Shaping a minibinder against an HxlR-type protein

The target is an HxlR-type helix-turn-helix domain-containing protein from Bacteroidota, or possibly one domain of it. The site is a mostly helical surface, with hydrophobic side chains bordered by charged ones.

Target sequence: MGKSNFKSEPGIERQLALQDALDILRGKWKILILRSLYLYGTMRFKDLLEASKNITPKVLSNELQQLELNLLITRTVNNTKPITVSYELTNHAIETLPVIKALIEFGLKHRKKIKDN

Starting binder, 92 residues: MSIAEKIRESLERAHRERKFSKPKQEEFFRILTDFMVEAAEEYEETGDEYALEMVEISHSDLPTFLRHNTGDPERFERLDKRLKELVEELKQ

The two are predicted to dock like this:
Amino acid sequence: MGKSNFKSEPGIERQLALQDALDILRGKWKILILRSLYLYGTMRFKDLLEASKNITPKVLSNELQQLELNLLITRTVNNTKPITVSYELTNHAIETLPVIKALIEFGLKHRKKIKDN
Amino acid sequence: MSIAEKIRESLERAHRERKFSKPKQEEFFRILTDFMVEAAEEYEETGDEYALEMVEISHSDLPTFLRHNTGDPERFERLDKRLKELVEELKQ
């Protein structure tokens, strides 16, 4: 789902924007897939399956479809024998980097707080 | 020159010596560079151990990114060695 842009009360718009961001990045796999594509560049479906250990092909396909629908990745059918499909980040995916960094920073602080109790 | 400034100089020099093939790779590299430099600046200013952990995480990500996005592993090894030295200096 794309960004909701209503000309309505500001509190409602911010709530819908937060919900959109959570829906786009929700789950164990979307951030992991995005990070893999940041680090390794263009990857084929089988490469992503290997990098995302314990993910099933059906779950990976669904996650990739959602990332594509949200304009965070592009899917390319390659002219190879056999035909292969590859994925790469869009420019829009750049906007997720600060979010991922903030999640890591909070996670580190949180783990220390729990450990030190 | 602060260690954070030396880190930025090393990364920017490596970038000038090797252009990325796609514009979005250029933007990714700049953002990753900023993350590492900002964390190093925070650590130098405050001594916050979490800032140091972010420097180390950024250091581990940047060599991997460069290896897979530039095709020049030997230049990447020199950059990695230099960054490791600077991170050790930062800890002193």

Every structure and binding outcome here comes from computation, not experiment. Each step mutates the parent, the best binder so far, and its mutations carry forward only if the variant becomes the new parent.

What does Asp61Trp do, given that the aspartate forms a salt bridge with target Arg35 and touches Leu39? It is predicted to impair binding. No reliable bound arrangement emerges, perhaps because a bulky indole suits this partly polar spot poorly.

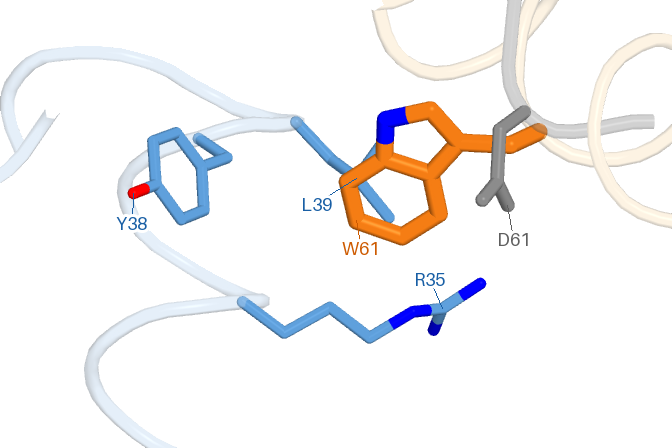
Asp61Trp laid onto the parent's pose, with the old side chain gray, the new one orange and target Arg35, Tyr38 and Leu39 blue. The close-ups each come from a single predicted structure, whose polar contacts are dashed; the text goes by what most predictions agree on, which may be fewer bonds.

Binder Phe65 grazes target Tyr38 and Leu39, so does Phe65Leu matter? Predicted binding is essentially unchanged. Leucine makes the same light contacts, suggesting that the ring is dispensable.

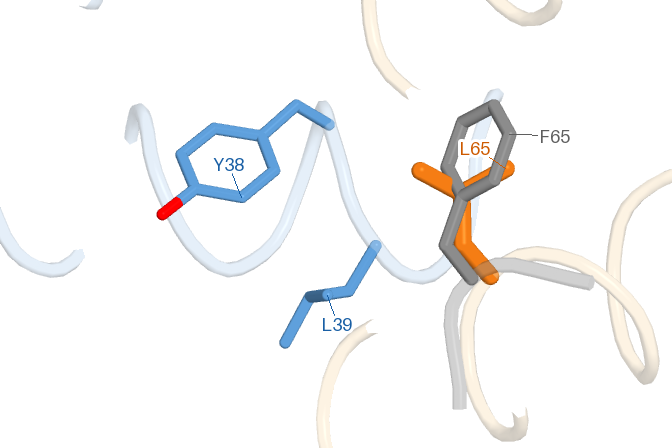
Phe65Leu beside target Tyr38 and Leu39.

What about Glu27Asp, Phe35Val, Tyr50Asp and Phe65Tyr together? On the target, the first three original residues meet Ile94, Leu97 with Lys101, and Leu108 with Lys109 and Lys112, respectively. The set is predicted to diminish binding sharply. It has no dependable pose, plausibly because shorter side chains strip packing from both contacting helices.

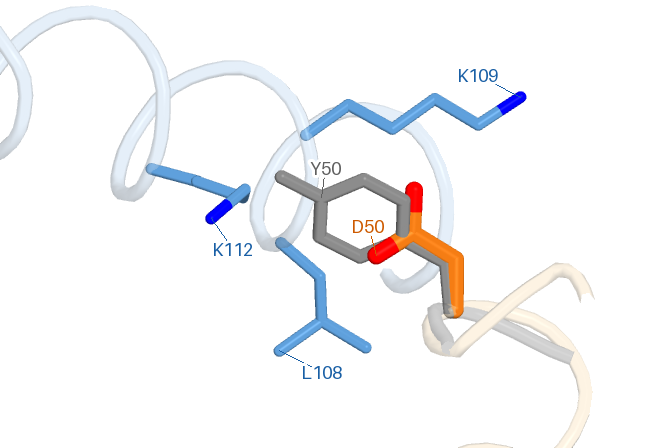
Tyr50Asp laid onto the parent's pose, near target Leu108, Lys109 and Lys112.

Binder Ile31 rests on target Leu97. How does Ile31Tyr fare? Modelled binding stays about level. Tyrosine hydrogen-bonds to the Leu97 backbone and reaches target Pro98, but packing lost elsewhere may cancel these gains.

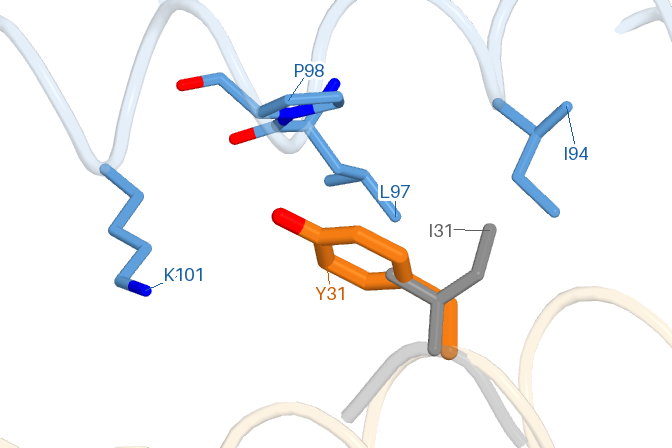
Ile31Tyr among target Ile94, Leu97, Pro98 and Lys101.

What follows from Phe28Ile, where the ring lies against target Tyr38, Leu89, Ile94 and Leu97? The mutation is predicted to boost binding greatly, and this variant becomes the parent. Isoleucine keeps those contacts except Leu89, while binder Phe35 gains target Pro98. A more compact hydrophobe probably lets the binder's second helix settle better.

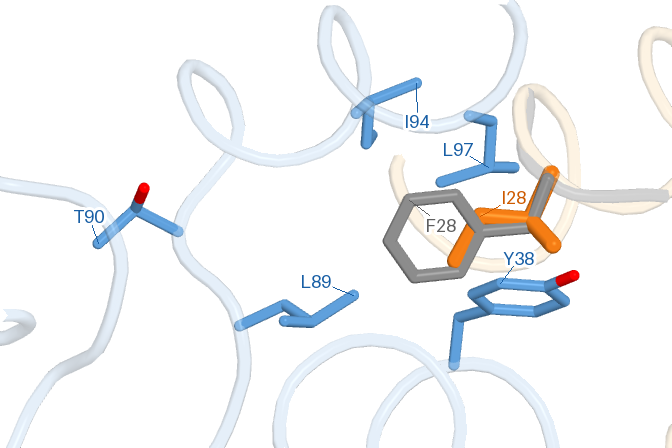
Phe28Ile against target Tyr38, Leu89, Ile94 and Leu97.

How do Ile28Val, Glu53Gly, Ile57Arg and Asp61Phe combine? Binder Glu53 and Ile57 both skim target Leu108, and Ile57 also skims Ile104. This step is predicted to impair binding severely, and its placement is uncertain. Reduced packing, a helix-loosening glycine or a charge beside hydrophobic residues could each contribute.

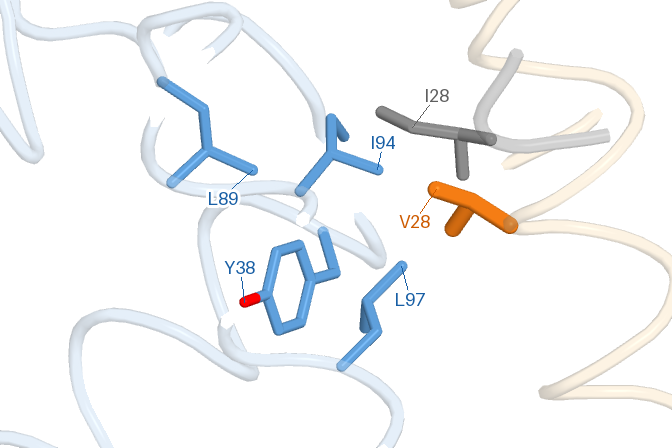
Ile28Val with target Tyr38, Leu89, Ile94 and Leu97.

What of Phe20Arg, Gln25Tyr, Ile31Val and Arg78Lys, where only Ile31 has a steady target contact, with Leu97? Together they are predicted to diminish binding. Valine retains that contact and tyrosine brushes target Gly41, Thr42 and Glu88, so the contacts leave the decline unexplained.

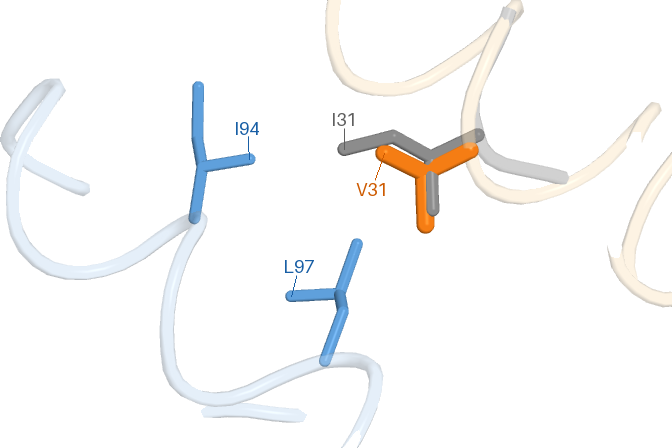
Ile31Val near target Ile94 and Leu97.

Binder Leu32 grazes target Tyr38, His68 leans on target Tyr40, and Asn69 hydrogen-bonds to the backbone of target Leu39. What happens with Ile28Val, Leu32Val, His68Tyr and Asn69Asp? Predicted binding falls steeply, with no trustworthy pose. The valines may underfill the interface, and aspartate cannot donate asparagine's hydrogen bond.

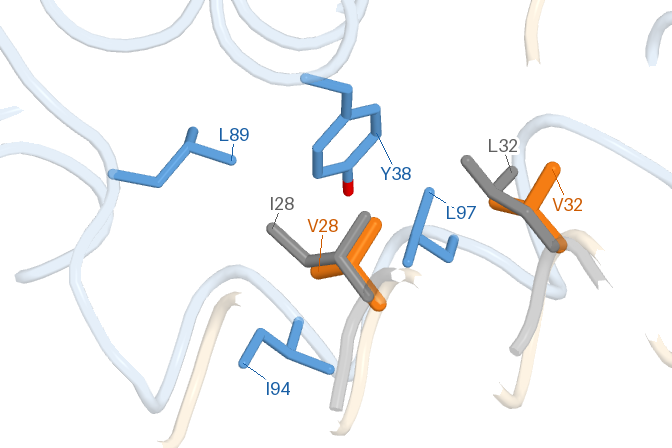
Ile28Val and Leu32Val facing target Tyr38, Leu89, Ile94 and Leu97.

How does Glu27Phe fare where the glutamate lies against target Ile94? It is predicted to impair binding. The ring still meets Ile94, and binder Glu38 gains a salt bridge with target Lys101, so the contacts offer no clear cause.

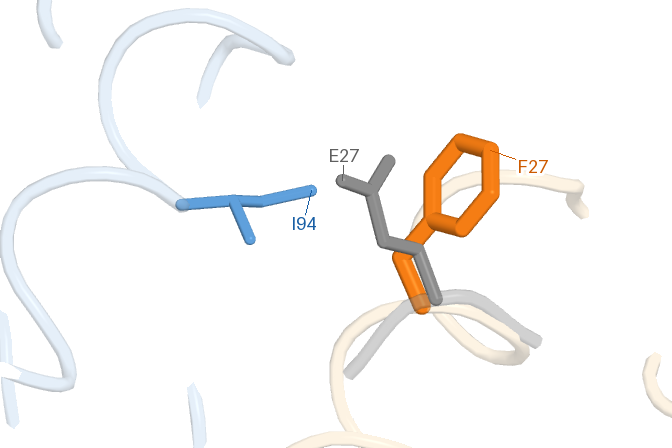
Glu27Phe beside target Ile94.

What comes of Glu27Ile, Leu32Ile, Phe35Tyr and Thr64His, when Phe35 covers target Leu97, Pro98 and Lys101, and Thr64 touches target Tyr40? The combination is predicted to diminish binding. Binder Ile32 sits more firmly on target Tyr38, but Tyr35 keeps only Lys101. Its lost hydrophobic packing is a possible cause, though it is not tested alone.

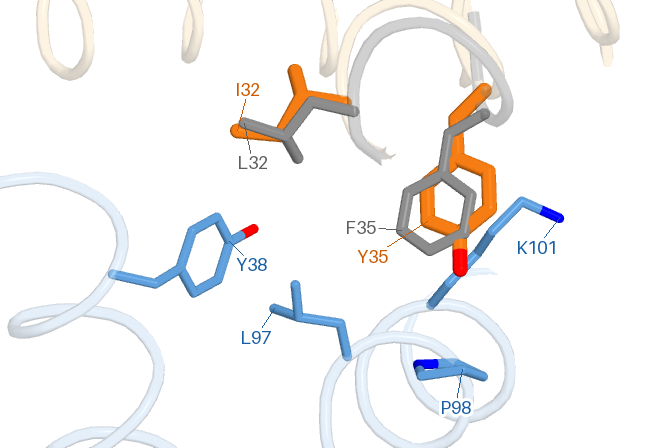
Phe35Tyr and Leu32Ile with target Tyr38, Leu97, Pro98 and Lys101.

What if Phe35Trp, Tyr50Gln, Asp61Trp and Asn69Met replace partners of target Pro98, Lys109, Arg35 and Leu39, respectively? They are predicted to impair binding. Binder Trp61 lies against target Arg35, Leu39 and Ile100, and Met69 against target Gly41. This packing may not repay the lost backbone hydrogen bond, the Arg35 salt bridge and another bridge between binder Lys24 and target Glu88.

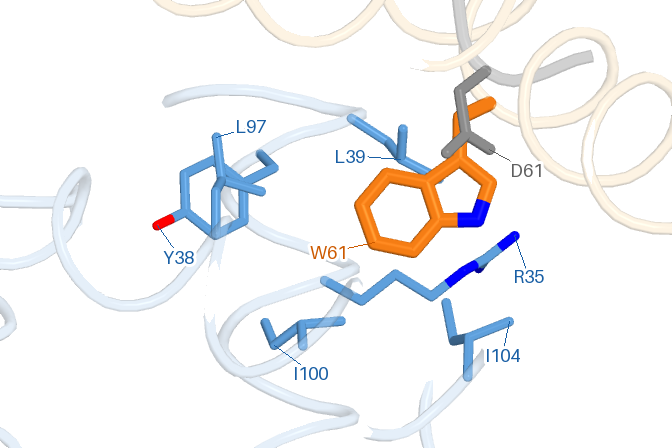
Asp61Trp among target Arg35, Tyr38, Leu39 and Ile100.

Where do Glu27Gln, Ile28Asn, Ile31Leu and Phe35Trp lead, all on the helix face covering target Ile94 and Leu97? They are predicted to diminish binding greatly, and no convincing complex results. A polar asparagine in the hydrophobic patch is one likely contributor.

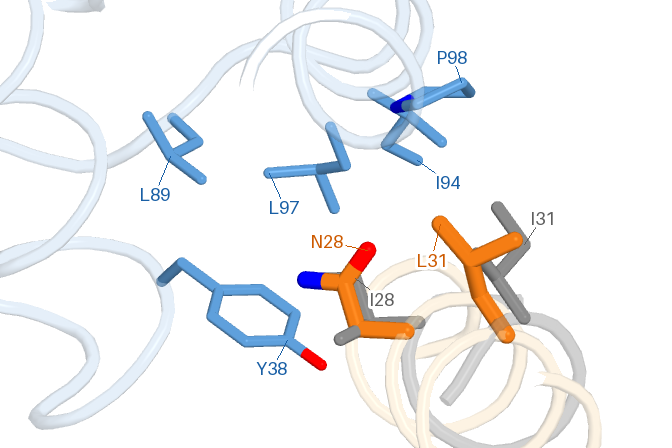
Ile28Asn and Ile31Leu near target Tyr38, Ile94, Leu97 and Pro98.

Binder Lys24 pairs with target Glu88, hydrogen-bonds to the Leu89 backbone and touches Leu89 and Ile94. What does Lys24Arg do alongside Glu27Lys, Ile31Val and His68Asn? Computed binding holds about steady. All four positions keep their partners, which suggests some latitude in the side chains that supply these contacts.

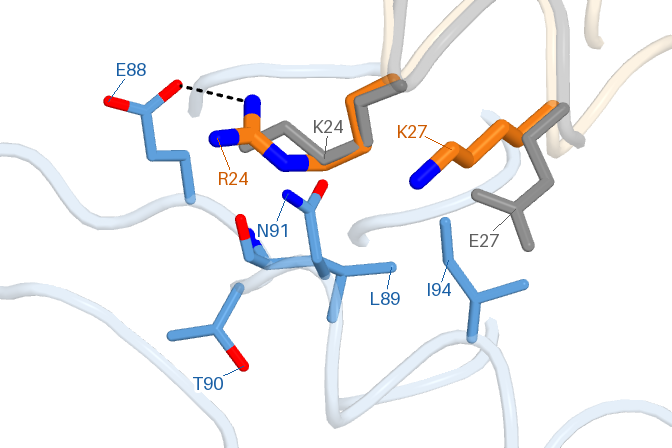
Lys24Arg and Glu27Lys beside target Glu88, Leu89 and Ile94.

How about Lys6Glu, Ile28His, Thr33Ile and Lys84Glu, where only Ile28 steadily touches the target? This step is predicted to impair binding strongly, leaving no reliable pose. Histidine's polar ring may fit poorly by target Tyr38 and Leu97, although the other mutations could affect the binder's fold.

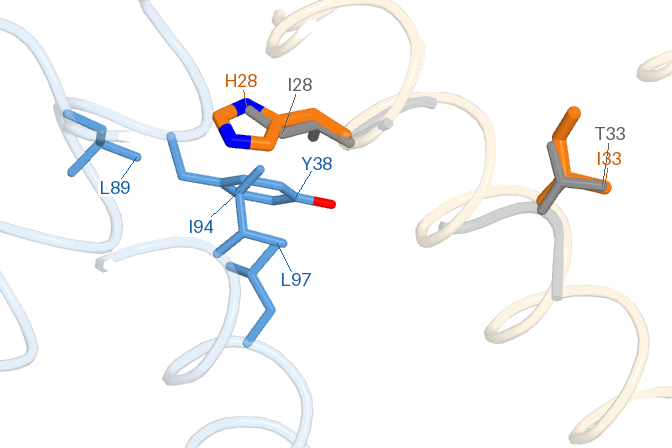
Ile28His and Thr33Ile with target Tyr38, Leu89, Ile94 and Leu97.

What results from Phe35Ile, Asp61Asn, His68Trp and Asn69Ser, at positions contacting target Leu97, Arg35, Tyr40 and Leu39, respectively? A large loss of binding is predicted. The binder cannot be placed with confidence, possibly because several separate contacts are disturbed at once.

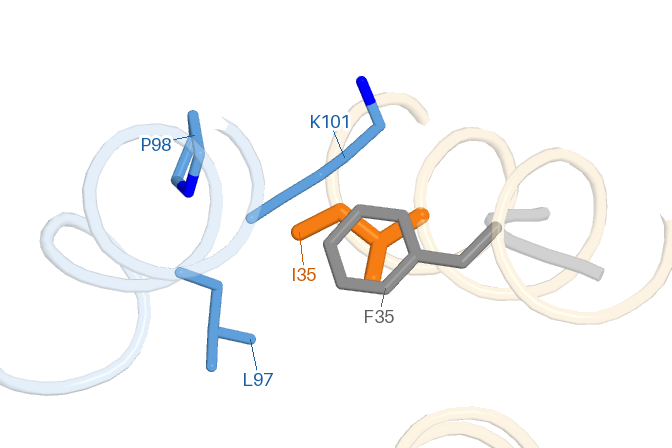
Phe35Ile facing target Leu97, Pro98 and Lys101.

Does Asp48Glu matter, in a binder loop with no stable target contact? It is predicted to improve binding, and the variant becomes the parent. Glutamate just reaches target Lys112, binder Tyr50 trades Lys112 for target Glu105, and binder Met54 gains target Leu108. The longer acid may help through charge attraction and nearby repacking.

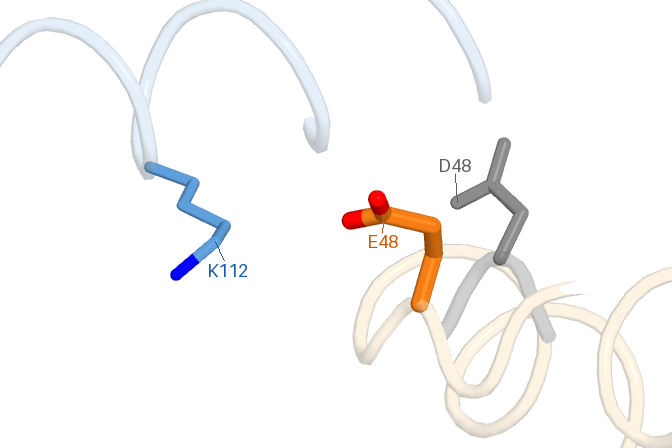
Asp48Glu near target Lys112.

Binder Glu42 sits near the like-charged target Glu105, Ile57 skims target Ile104, Asp61 pairs with target Arg35, and Phe65 now rests on target Leu39. What do Glu42Asn, Ile57Met, Asp61Gln and Phe65Val bring? They are predicted to boost binding, and all four pass into the new parent. Methionine settles on Ile104, while glutamine and valine both touch Leu39. Reduced repulsion and closer packing may outweigh the lost salt bridge, but no single mutation can take the credit.

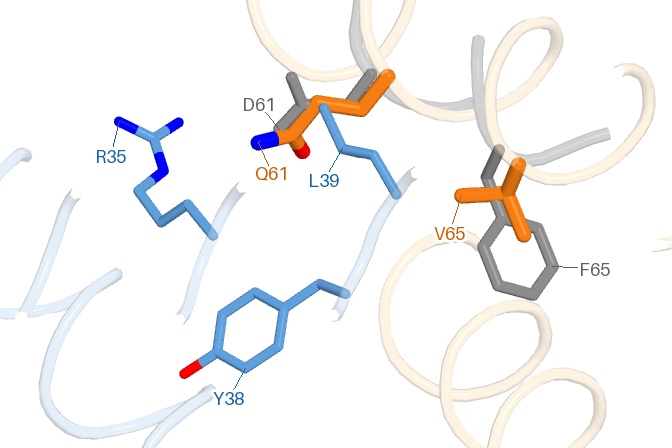
Asp61Gln and Phe65Val beside target Arg35, Tyr38 and Leu39.

What does Met54Gln do, where methionine lies across target Ile104, Glu105 and Leu108? It is predicted to diminish binding drastically, with no dependable pose. Glutamine is similar in length but polar, so this position probably needs hydrophobic character.

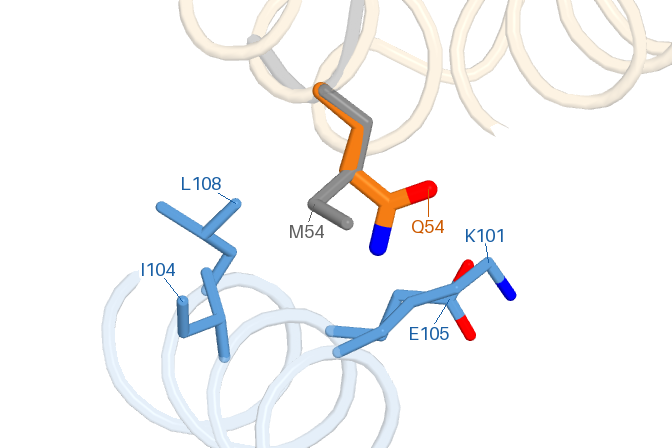
Met54Gln laid onto the parent's pose, near target Lys101, Ile104, Glu105 and Leu108.

The best design carries Phe28Ile, Glu42Asn, Asp48Glu, Ile57Met, Asp61Gln and Phe65Val. It is predicted to bind far better than the start, with a confidently modelled interface.

Final sequence: MSIAEKIRESLERAHRERKFSKPKQEEIFRILTDFMVEAAENYEETGEEYALEMVEMSHSQLPTVLRHNTGDPERFERLDKRLKELVEELKQ

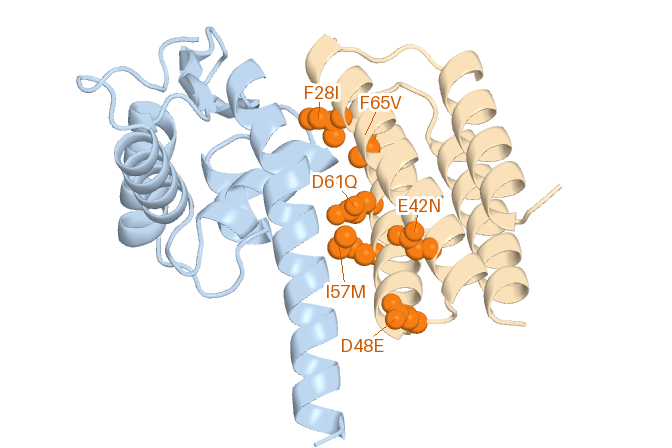
The final complex, with the target pale blue, the binder pale orange and side chains that differ from the start as orange spheres.

The predictions favor a hydrophobic center spread over two binder helices. The clearest preferences are isoleucine at 28, against target Tyr38 and Leu97, and methionine at 54, against target Ile104 and Leu108. Combined mutations give weaker support to phenylalanine at 35, over target Leu97 and Pro98, and methionine at 57. Binder positions 31 and 65 accept hydrophobic side chains of different sizes.

Around that center, the favored designs have a positive residue at 24 for target Glu88, glutamate at 48 near target Lys112, and asparagine at 69 for the backbone of target Leu39. The best also has a neutral residue at 42 and does without a salt bridge to target Arg35. The predictions argue against a polar side chain at 54, a ring or polar group at 28, a bulky aromatic at 61 and phenylalanine at 27.